The starting design is an antibody Fv directed at a phage tail protein, or possibly one domain of it, and it rests on the target mainly through its light chain.

Starting design: VH: QVQLQQWGAGLLKPSETLSLTCAVYGVSSSNYSDYWIRQPPGKGLEWIGEIRQSGSTNYNPSLKSRVTISVDTSKNQFSLKLSSVTAADTAVYYCARGEYIVSPGYFEGFAIWGQGTMVTVSS VL: DIQMTQSPSSLSASVGDRVTITCRASQSIDSDLNWYQQKPGKAPKLLIYAAYFLQSGVPSRFSGSGSGTDFTLTISSLQPEDFATYYCQQYFWFRYTFGQGTKLEIK

Target: MSFSINRTVSVLRTTDTGIPLSPESEDISLTFKVSGLTISEAGNMAVVMVSADAGATYQFFENANIADPSVTSLEGAEKYIRTTSKYQ

In silico complex, binder last:
């Protein structure tokens, strides 16, 4: 259960000996998944993970506030965050 | 629990390189990033950059060509270098740490701050 | 770049007043907004994160609201220790910009 967006990013580069090079802009595909959902009186929150390698490896991206209290499943949370500005 | 203490030279001439160090005392219980933020006298706050646990950096585009943030994990310290300073770089410089609460996770913003270092660039 | 515009730039109020400070983003930032309090000579103090959530140790008279572009910090009953400058700060897509600040002074 995942989805992808394209973003233009600045790619930091170094030589193999660690000397910094000028950054370059690249268009990349980022794949996201919701790996957890917390339901509480303070609010609902989704743990969002990101992959830059088409889902081969994931790392923590953000904890996303889910403002709709009816959203109580991982699938629902994914659908919800896909409608927010960050993931369009 | 986590505390930050910072130091570095506070008086520079134009064209010199600003160099500040921030020592971290204590251990974060969650994922974190470390930051540099500055505030010109009597003015608002400006983010300079970020270094993550991975060592990856993220700089304010307006300063990016002059900024280097690095970490020394053996000393539990991170540092700021800002090259080619001018009077416009006169400010109080803060180091900060932001923690990411994983469960029930939120980004806490800049929750932990160093004491600040006044840096003056004179002629 | 996302610009953050605070209103008002300054205000005077009396102890016990209800105070509202607003922050507007130049584009939607979802709920990626923090509020800080800063007293002269001190580092900023985080009050509210993710637009709504009270940082540990912050009095319940502080509250945050809003999403998208319009955000509000409210102090329900102003106390003497609340006279300070307040900043909003967005963190949408790992860019961090602050509002210009709102100076809250005693009337």
């Amino acid at each position: 259960m995942s989805f992808s967006i394209n973003r233009t990013v600045s790619v930091l580069r170094t030589t193999d000996t660690g000397i910094p090079l000028s950054p370059e802009s690249e268009d990349i595909s980022l794949t996201f998944k919701v790996s957890g959902l917390t339901i509480s009186e303070a609010g609902n929150m989704a743990v969002v993970m990101v992959s830059a390698d088409a889902g081969a490896t994931y790392q923590f991206f953000e904890n996303a506030n889910i403002a709709d209290p009816s959203v109580t499943s991982l699938e629902g949370a994914e659908k919800y965050i896909r409608t927010t500005s960050k993931y369009q | 629990q986590v505390q930050l203490q910072q130091w570095g030279a506070g008086l520079l001439k134009p064209s010199e390189t600003l160099s500040l160090t921030c020592a971290v005392y204590g251990v974060s219980s969650s994922n974190y990033s470390d930051y540099w933020i500055r505030q010109p006298p009597g003015k608002g706050l400006e983010w300079i950059g970020e270094i993550r646990q991975s060592g990856s950096t993220n700089y304010n585009p307006s300063l990016k060509s002059r900024v280097t943030i690095s970490v020394d994990t053996s000393k539990n310290q991170f540092s700021l270098k800002l090259s080619s300073v001018t009077a416009a770089d006169t400010a109080v410089y803060y180091c900060a740490r932001g923690e990411y609460i994983v469960s029930p996770g939120y980004f806490e913003g800049f929750a932990i701050w160093g004491q600040g270092t006044m840096v003056t660039v004179s002629s | 770049d996302i610009q953050m515009t605070q209103s008002p730039s300054s205000l005077s109020a009396s102890v016990g007043d209800r105070v509202t400070i607003t922050c507007r983003a130049s584009q939607s930032i979802d709920s990626d907004l923090n509020w800080y309090q800063q007293k002269p000579g001190k580092a900023p103090k985080l009050l509210i994160y993710a637009a709504y959530f009270l940082q540990s140790g912050v009095p319940s008279r502080f509250s945050g609201s809003g999403s998208g572009t319009d955000f509000t910090l409210t102090i329900s009953s102003l106390q003497p220790e609340d006279f300070a400058t307040y900043y909003c700060q967005q963190y949408f897509w790992f860019r961090y910009t602050f509002g210009q600040g709102t100076k809250l002074e005693i009337k």

All structures and outcomes here are computed predictions, with no experiment behind them. Binder residues are marked HC (heavy chain) or LC (light chain), unmarked residues are the target's, and numbering runs sequentially along each chain.

In CDR-L3, LC W93 lies against I5, R7, L30, F32, F61 and K86, flanked by LC F92 on S85 and K86 and LC F94 on F61. CDR-L1 adds polar contacts: LC S28 and LC D30 hydrogen-bond to S85, and LC D32 forms a salt bridge with K86. HC Y100 leans on F60, and HC K64 hydrogen-bonds to S10.

The first candidate, HC V102S + LC S31T + LC F53Y, is predicted to improve binding and becomes the running best. Neither light-chain position had a steady contact, and both now hydrogen-bond to N65, whose amide suits hydroxyl partners. HC S102, like the valine before it, only grazes M45. The N65 bonds plausibly explain the gain, though no edit is isolated.

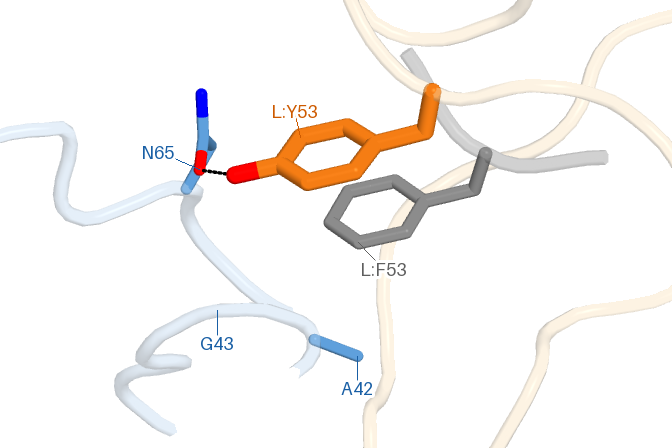
LC F53Y near A42, G43 and N65, with the old side chain gray, the new one orange and target residues blue. Each close-up shows one of several predicted models, with close polar atoms joined by dashes; the text goes by what most predictions agree on, which may be fewer bonds.

HC Y106F + HC F107A + LC D32V is strongly disfavored by the calculation. No reliable pose emerges, so only the old contacts offer clues. Valine cannot keep the salt bridge from LC D32 to K86, and phenylalanine lacks the hydroxyl of HC Y106, a residue that bonded to the N44 backbone.

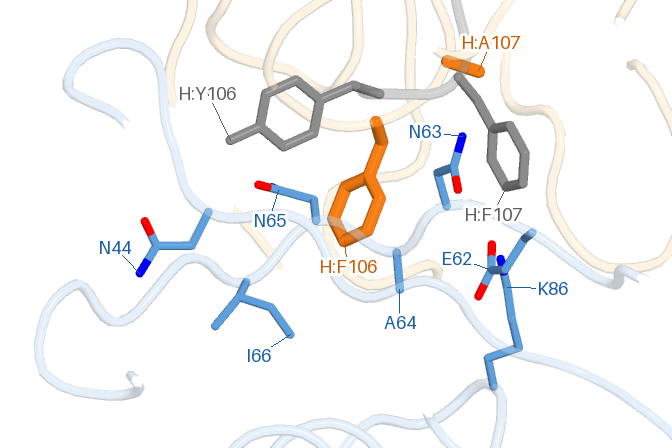
HC Y106F and HC F107A, with target residues including N44, N63 and N65.

LC D30H + LC F94Y is predicted to be very harmful. LC D30 hydrogen-bonded to S85 and the backbone of S85 and K86, an arrangement a bulkier histidine may not fit. The added hydroxyl beside F61 could also matter, but the new pose is too uncertain to tell.

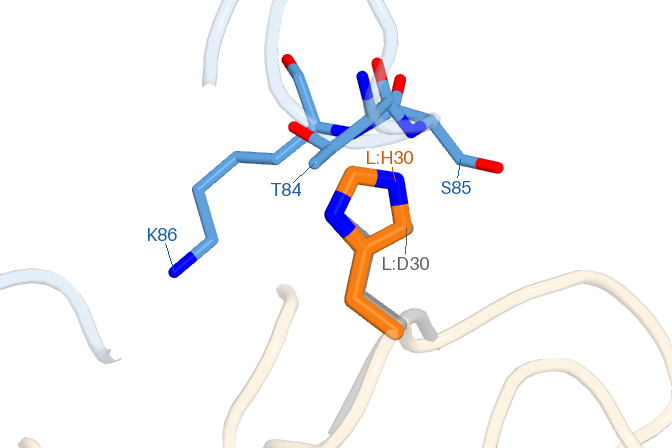
LC D30H beside T84, S85 and K86.

HC P104G + LC F92D is far inferior by the score and cannot be placed with confidence. Aspartate might seem a natural partner for K86, but it removes the ring that lay against that residue and S85. HC P104 had no steady contact, although glycine may loosen its loop.

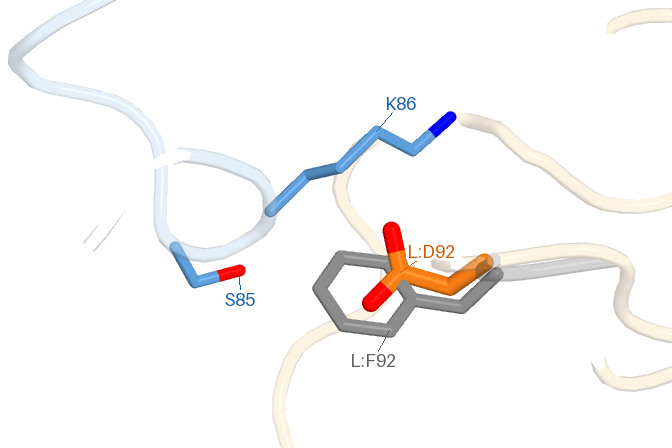
LC F92D beside S85 and K86.

LC W93E is predicted to impair binding severely, leaving no dependable pose. This single edit makes the cause clear. Tryptophan covered a largely hydrophobic patch, including I5, L30, F32 and F61, and bonded to the K86 backbone. A smaller, charged glutamate presumably replaces neither role, even with R7 and K86 nearby.

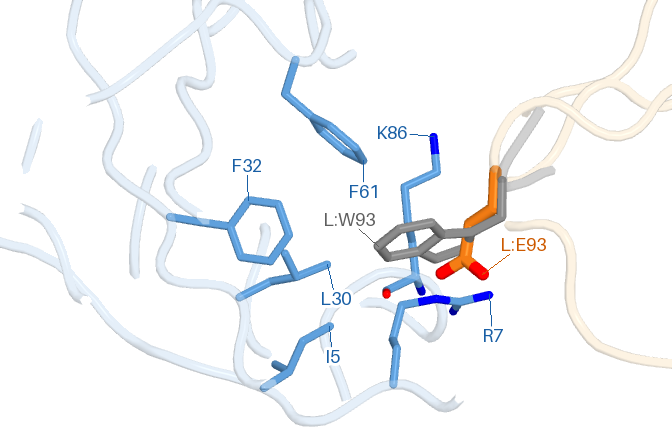
LC W93E among I5, R7, L30, F32, F61 and K86.

The calculation heavily disfavors HC G105S + LC Y53D, and the pose is unresolved. Aspartate is probably too short to reproduce the bond from LC Y53 to N65, while serine might crowd the spot where HC G105 brushed M45 and N63.

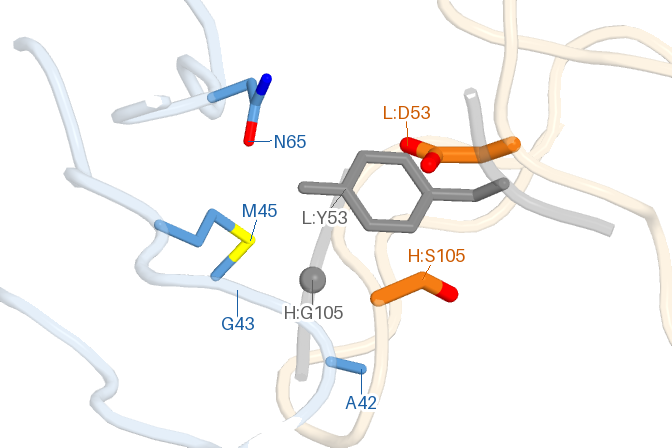
LC Y53D and HC G105S with A42, G43, M45 and N65.

HC E108N is predicted to be helpful and is carried forward. Neither residue touches the target steadily, so contacts do not explain the benefit of removing this charge from CDR-H3.

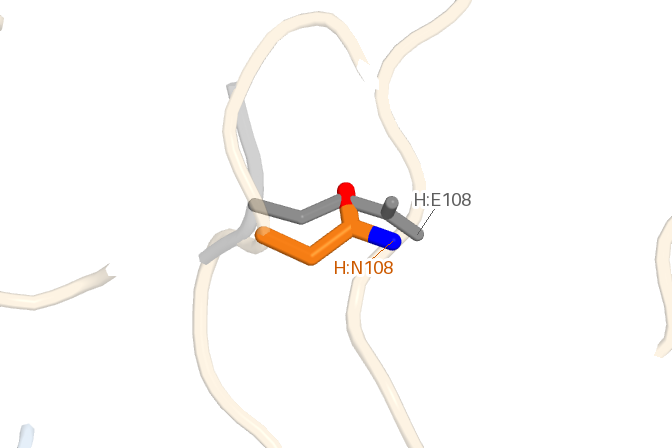
HC E108N, with no target residue close enough to draw.

HC Y100R + LC D32T + LC F92L is predicted to do great harm. It replaces the ring on F60, the acid paired with K86 and the ring on S85 and K86 all at once. Any of these could be responsible, and no trustworthy pose remains.

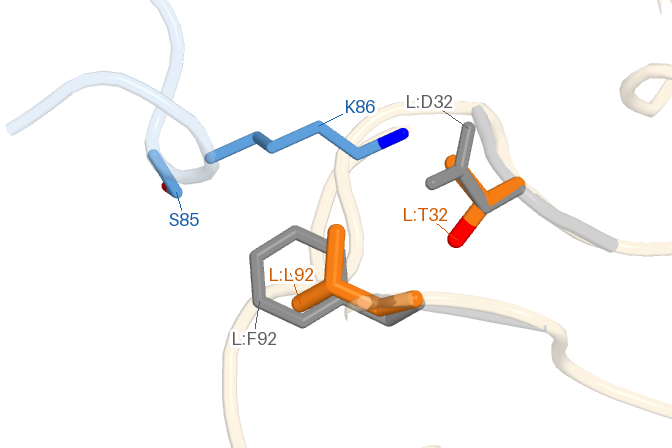
LC F92L and LC D32T beside S85 and K86.

LC D30N + LC Y53L is much inferior by the score, with an uncertain pose. Asparagine keeps the shape of LC D30 but trades an acceptor oxygen for a donor group, which may upset the bonds around S85. Leucine cannot supply the hydrogen bonds that LC Y53 makes in the running best, to N65 and the A42 backbone.

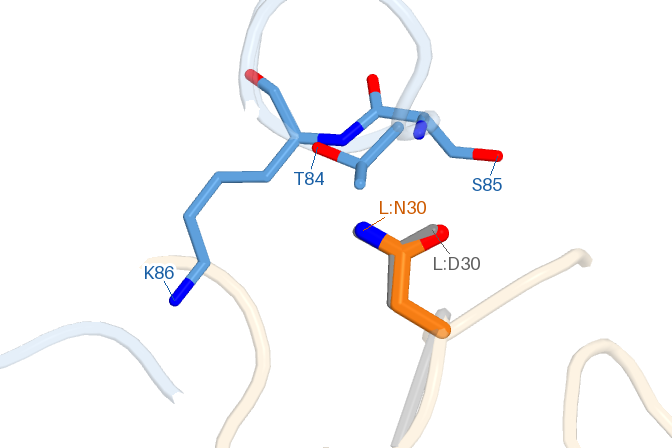
LC D30N beside T84, S85 and K86.

HC F107I + LC Y52M is favored by the calculation and becomes the running best. LC Y52 had no steady partner, whereas the flexible, nonpolar methionine settles on A67. Nearby, LC Y49 gains a bond to the A42 backbone and LC A50 meets N65. The heavy-chain edit only loses a faint touch on N63, so a closer fit around CDR-L2 may explain the pair's effect.

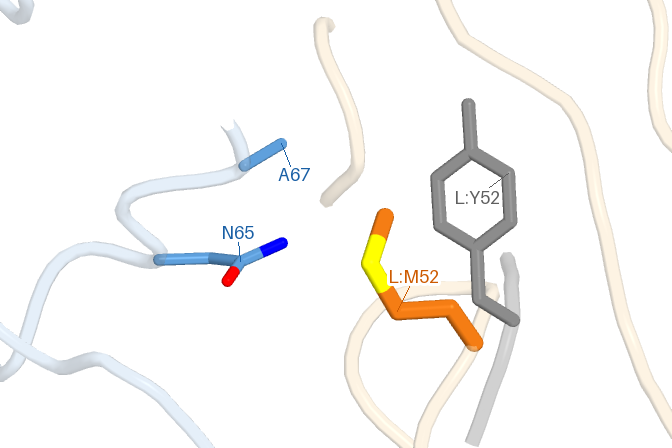
LC Y52M near N65 and A67.

HC S103A + LC M52F is predicted to impair binding. Phenylalanine loses the A67 contact, which tyrosine also failed to make, suggesting that a flexible chain fits here better than a ring. HC A103 skims T38 just as serine did.

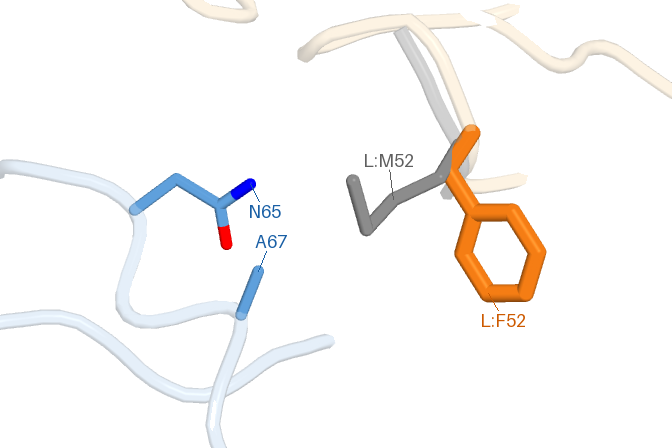
LC M52F near N65 and A67.

HC T57A + LC T31D + LC Y53F is strongly disfavored in the calculation. LC D31 still bonds to N65, and HC position 57 stays out of contact. LC F53, however, loses the tyrosine's bonds to N65 and the N44 backbone, along with its packing against A42, G43 and M45. Contacts from LC Y49, LC A50 and LC M52 also vanish, as though the whole loop has loosened.

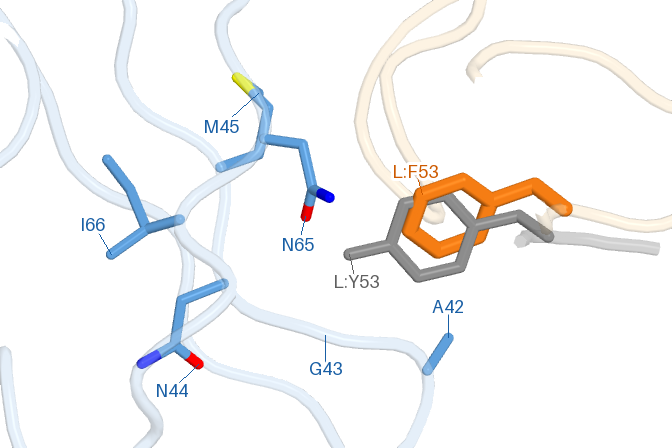
LC Y53F with A42, G43, N44, M45, N65 and I66.

HC D34W + HC I101L is superior by the score, and both edits are kept. Neither new residue contacts the target steadily, and the old isoleucine only brushed F60 and N63. The effect seems indirect, perhaps a reshaping of CDR-H3: HC S103 now hydrogen-bonds to S40, and HC P104 rests on A42 and G43.

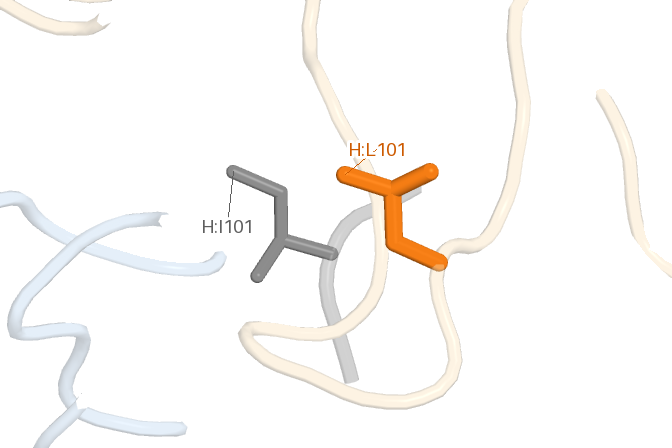
HC I101L, with no target residue within drawing range.

HC S103G + HC P104G + HC G105T is predicted to be harmless but no real help, so the running best stands. The S40 bond and the proline's packing disappear, while HC T105 lies against M45 and N63. The new contacts may roughly offset the lost ones.

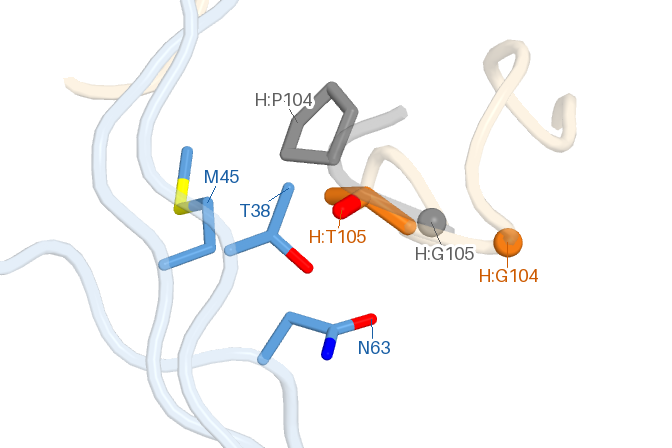
HC P104G and HC G105T near T38, M45 and N63.

LC Y53F + LC F92H is predicted to be harmful. LC F53 keeps the tyrosine's packing but loses its bonds to N44 and N65, pointing to a role for the hydroxyl. Yet LC H92 also gives up S85, and CDR-H3 loses S40, A42 and G43, so the cost may be shared. New packing by HC P104 on V47 and LC T31 on N65 does not appear to compensate.

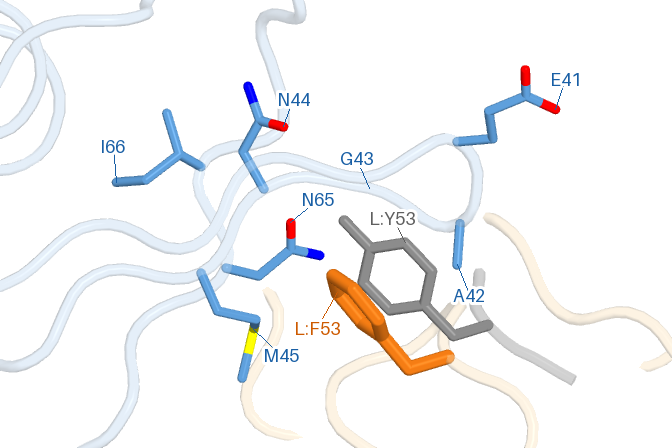
LC Y53F beside the E41 to M45 stretch, N65 and I66.

By the score, HC S29I + HC G98A + HC G105T is far inferior. The first two positions have no steady contact before or after, and HC T105 merely grazes F60 and N63. CDR-H3 again lets go of S40, A42 and G43. Since this threonine was tolerated next to two glycines, the trouble may lie in its loop context or in the other edits.

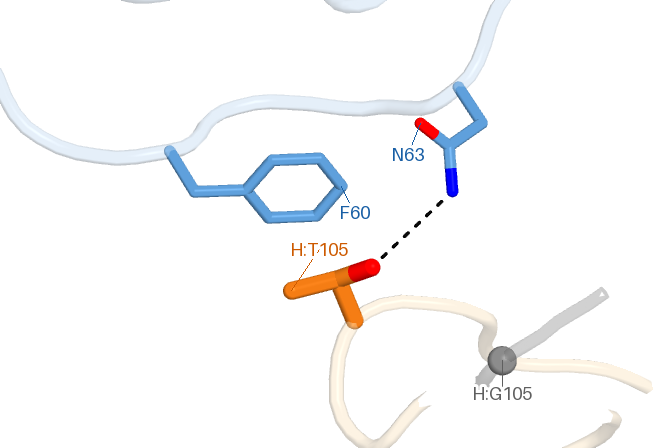
HC G105T near F60 and N63.

HC P104R + LC Y53F + LC F94W is predicted to impair binding greatly. Arginine trades the proline's packing for bonds to S40 and N63, and LC W94 reaches E62 as well as F61. But the hydrogen bonds of LC Y53, LC Y49 and HC S103 are lost, and the new contacts apparently cannot make up for them.

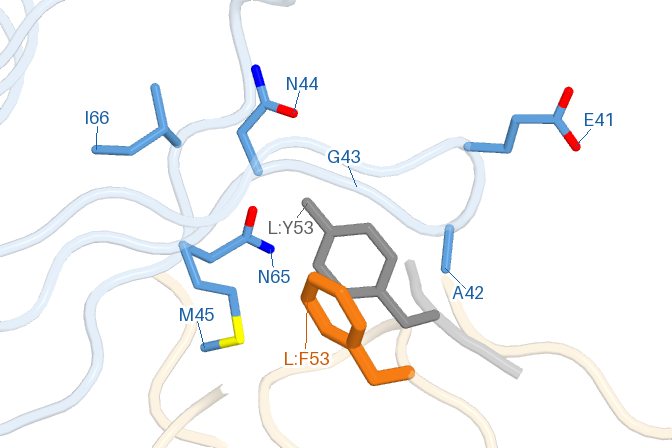
LC Y53F with target residues including A42, N44, M45 and N65.

The best design overall is therefore the one completed by HC D34W + HC I101L, which also carries HC V102S + HC F107I + HC E108N + LC S31T + LC Y52M + LC F53Y. It is far superior to the start by the score, and its interface is predicted with confidence.

Final design: VH: QVQLQQWGAGLLKPSETLSLTCAVYGVSSSNYSWYWIRQPPGKGLEWIGEIRQSGSTNYNPSLKSRVTISVDTSKNQFSLKLSSVTAADTAVYYCARGEYLSSPGYINGFAIWGQGTMVTVSS VL: DIQMTQSPSSLSASVGDRVTITCRASQSIDTDLNWYQQKPGKAPKLLIYAAMYLQSGVPSRFSGSGSGTDFTLTISSLQPEDFATYYCQQYFWFRYTFGQGTKLEIK

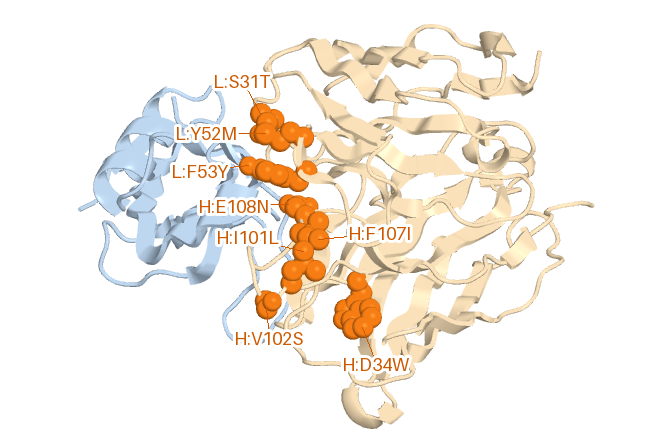
The whole final complex, target pale blue and binder pale orange, with side chains that differ from the start as orange spheres.

The predictions favor a binder anchored by its light chain. The clearest preference is tryptophan at LC 93, on the patch around I5, L30 and F61. Evidence from combined edits supports phenylalanines at LC 92 and LC 94, and aspartates at LC 30 and LC 32 to hold S85 and K86.

Around N65 and the A42 to M45 stretch, they favor tyrosine at LC 53 for both ring and hydroxyl, a hydrogen-bonding threonine at LC 31, and a flexible methionine at LC 52 to reach A67. CDR-H3 allows more variety: serine at HC 103 and proline at HC 104 offer one workable fit, and asparagine is preferred to glutamate at HC 108.

The predictions argue against replacing the interface aromatics with acids, neutralizing the CDR-L1 aspartates, or giving up the hydroxyl of LC Y53, even when new contacts appear elsewhere.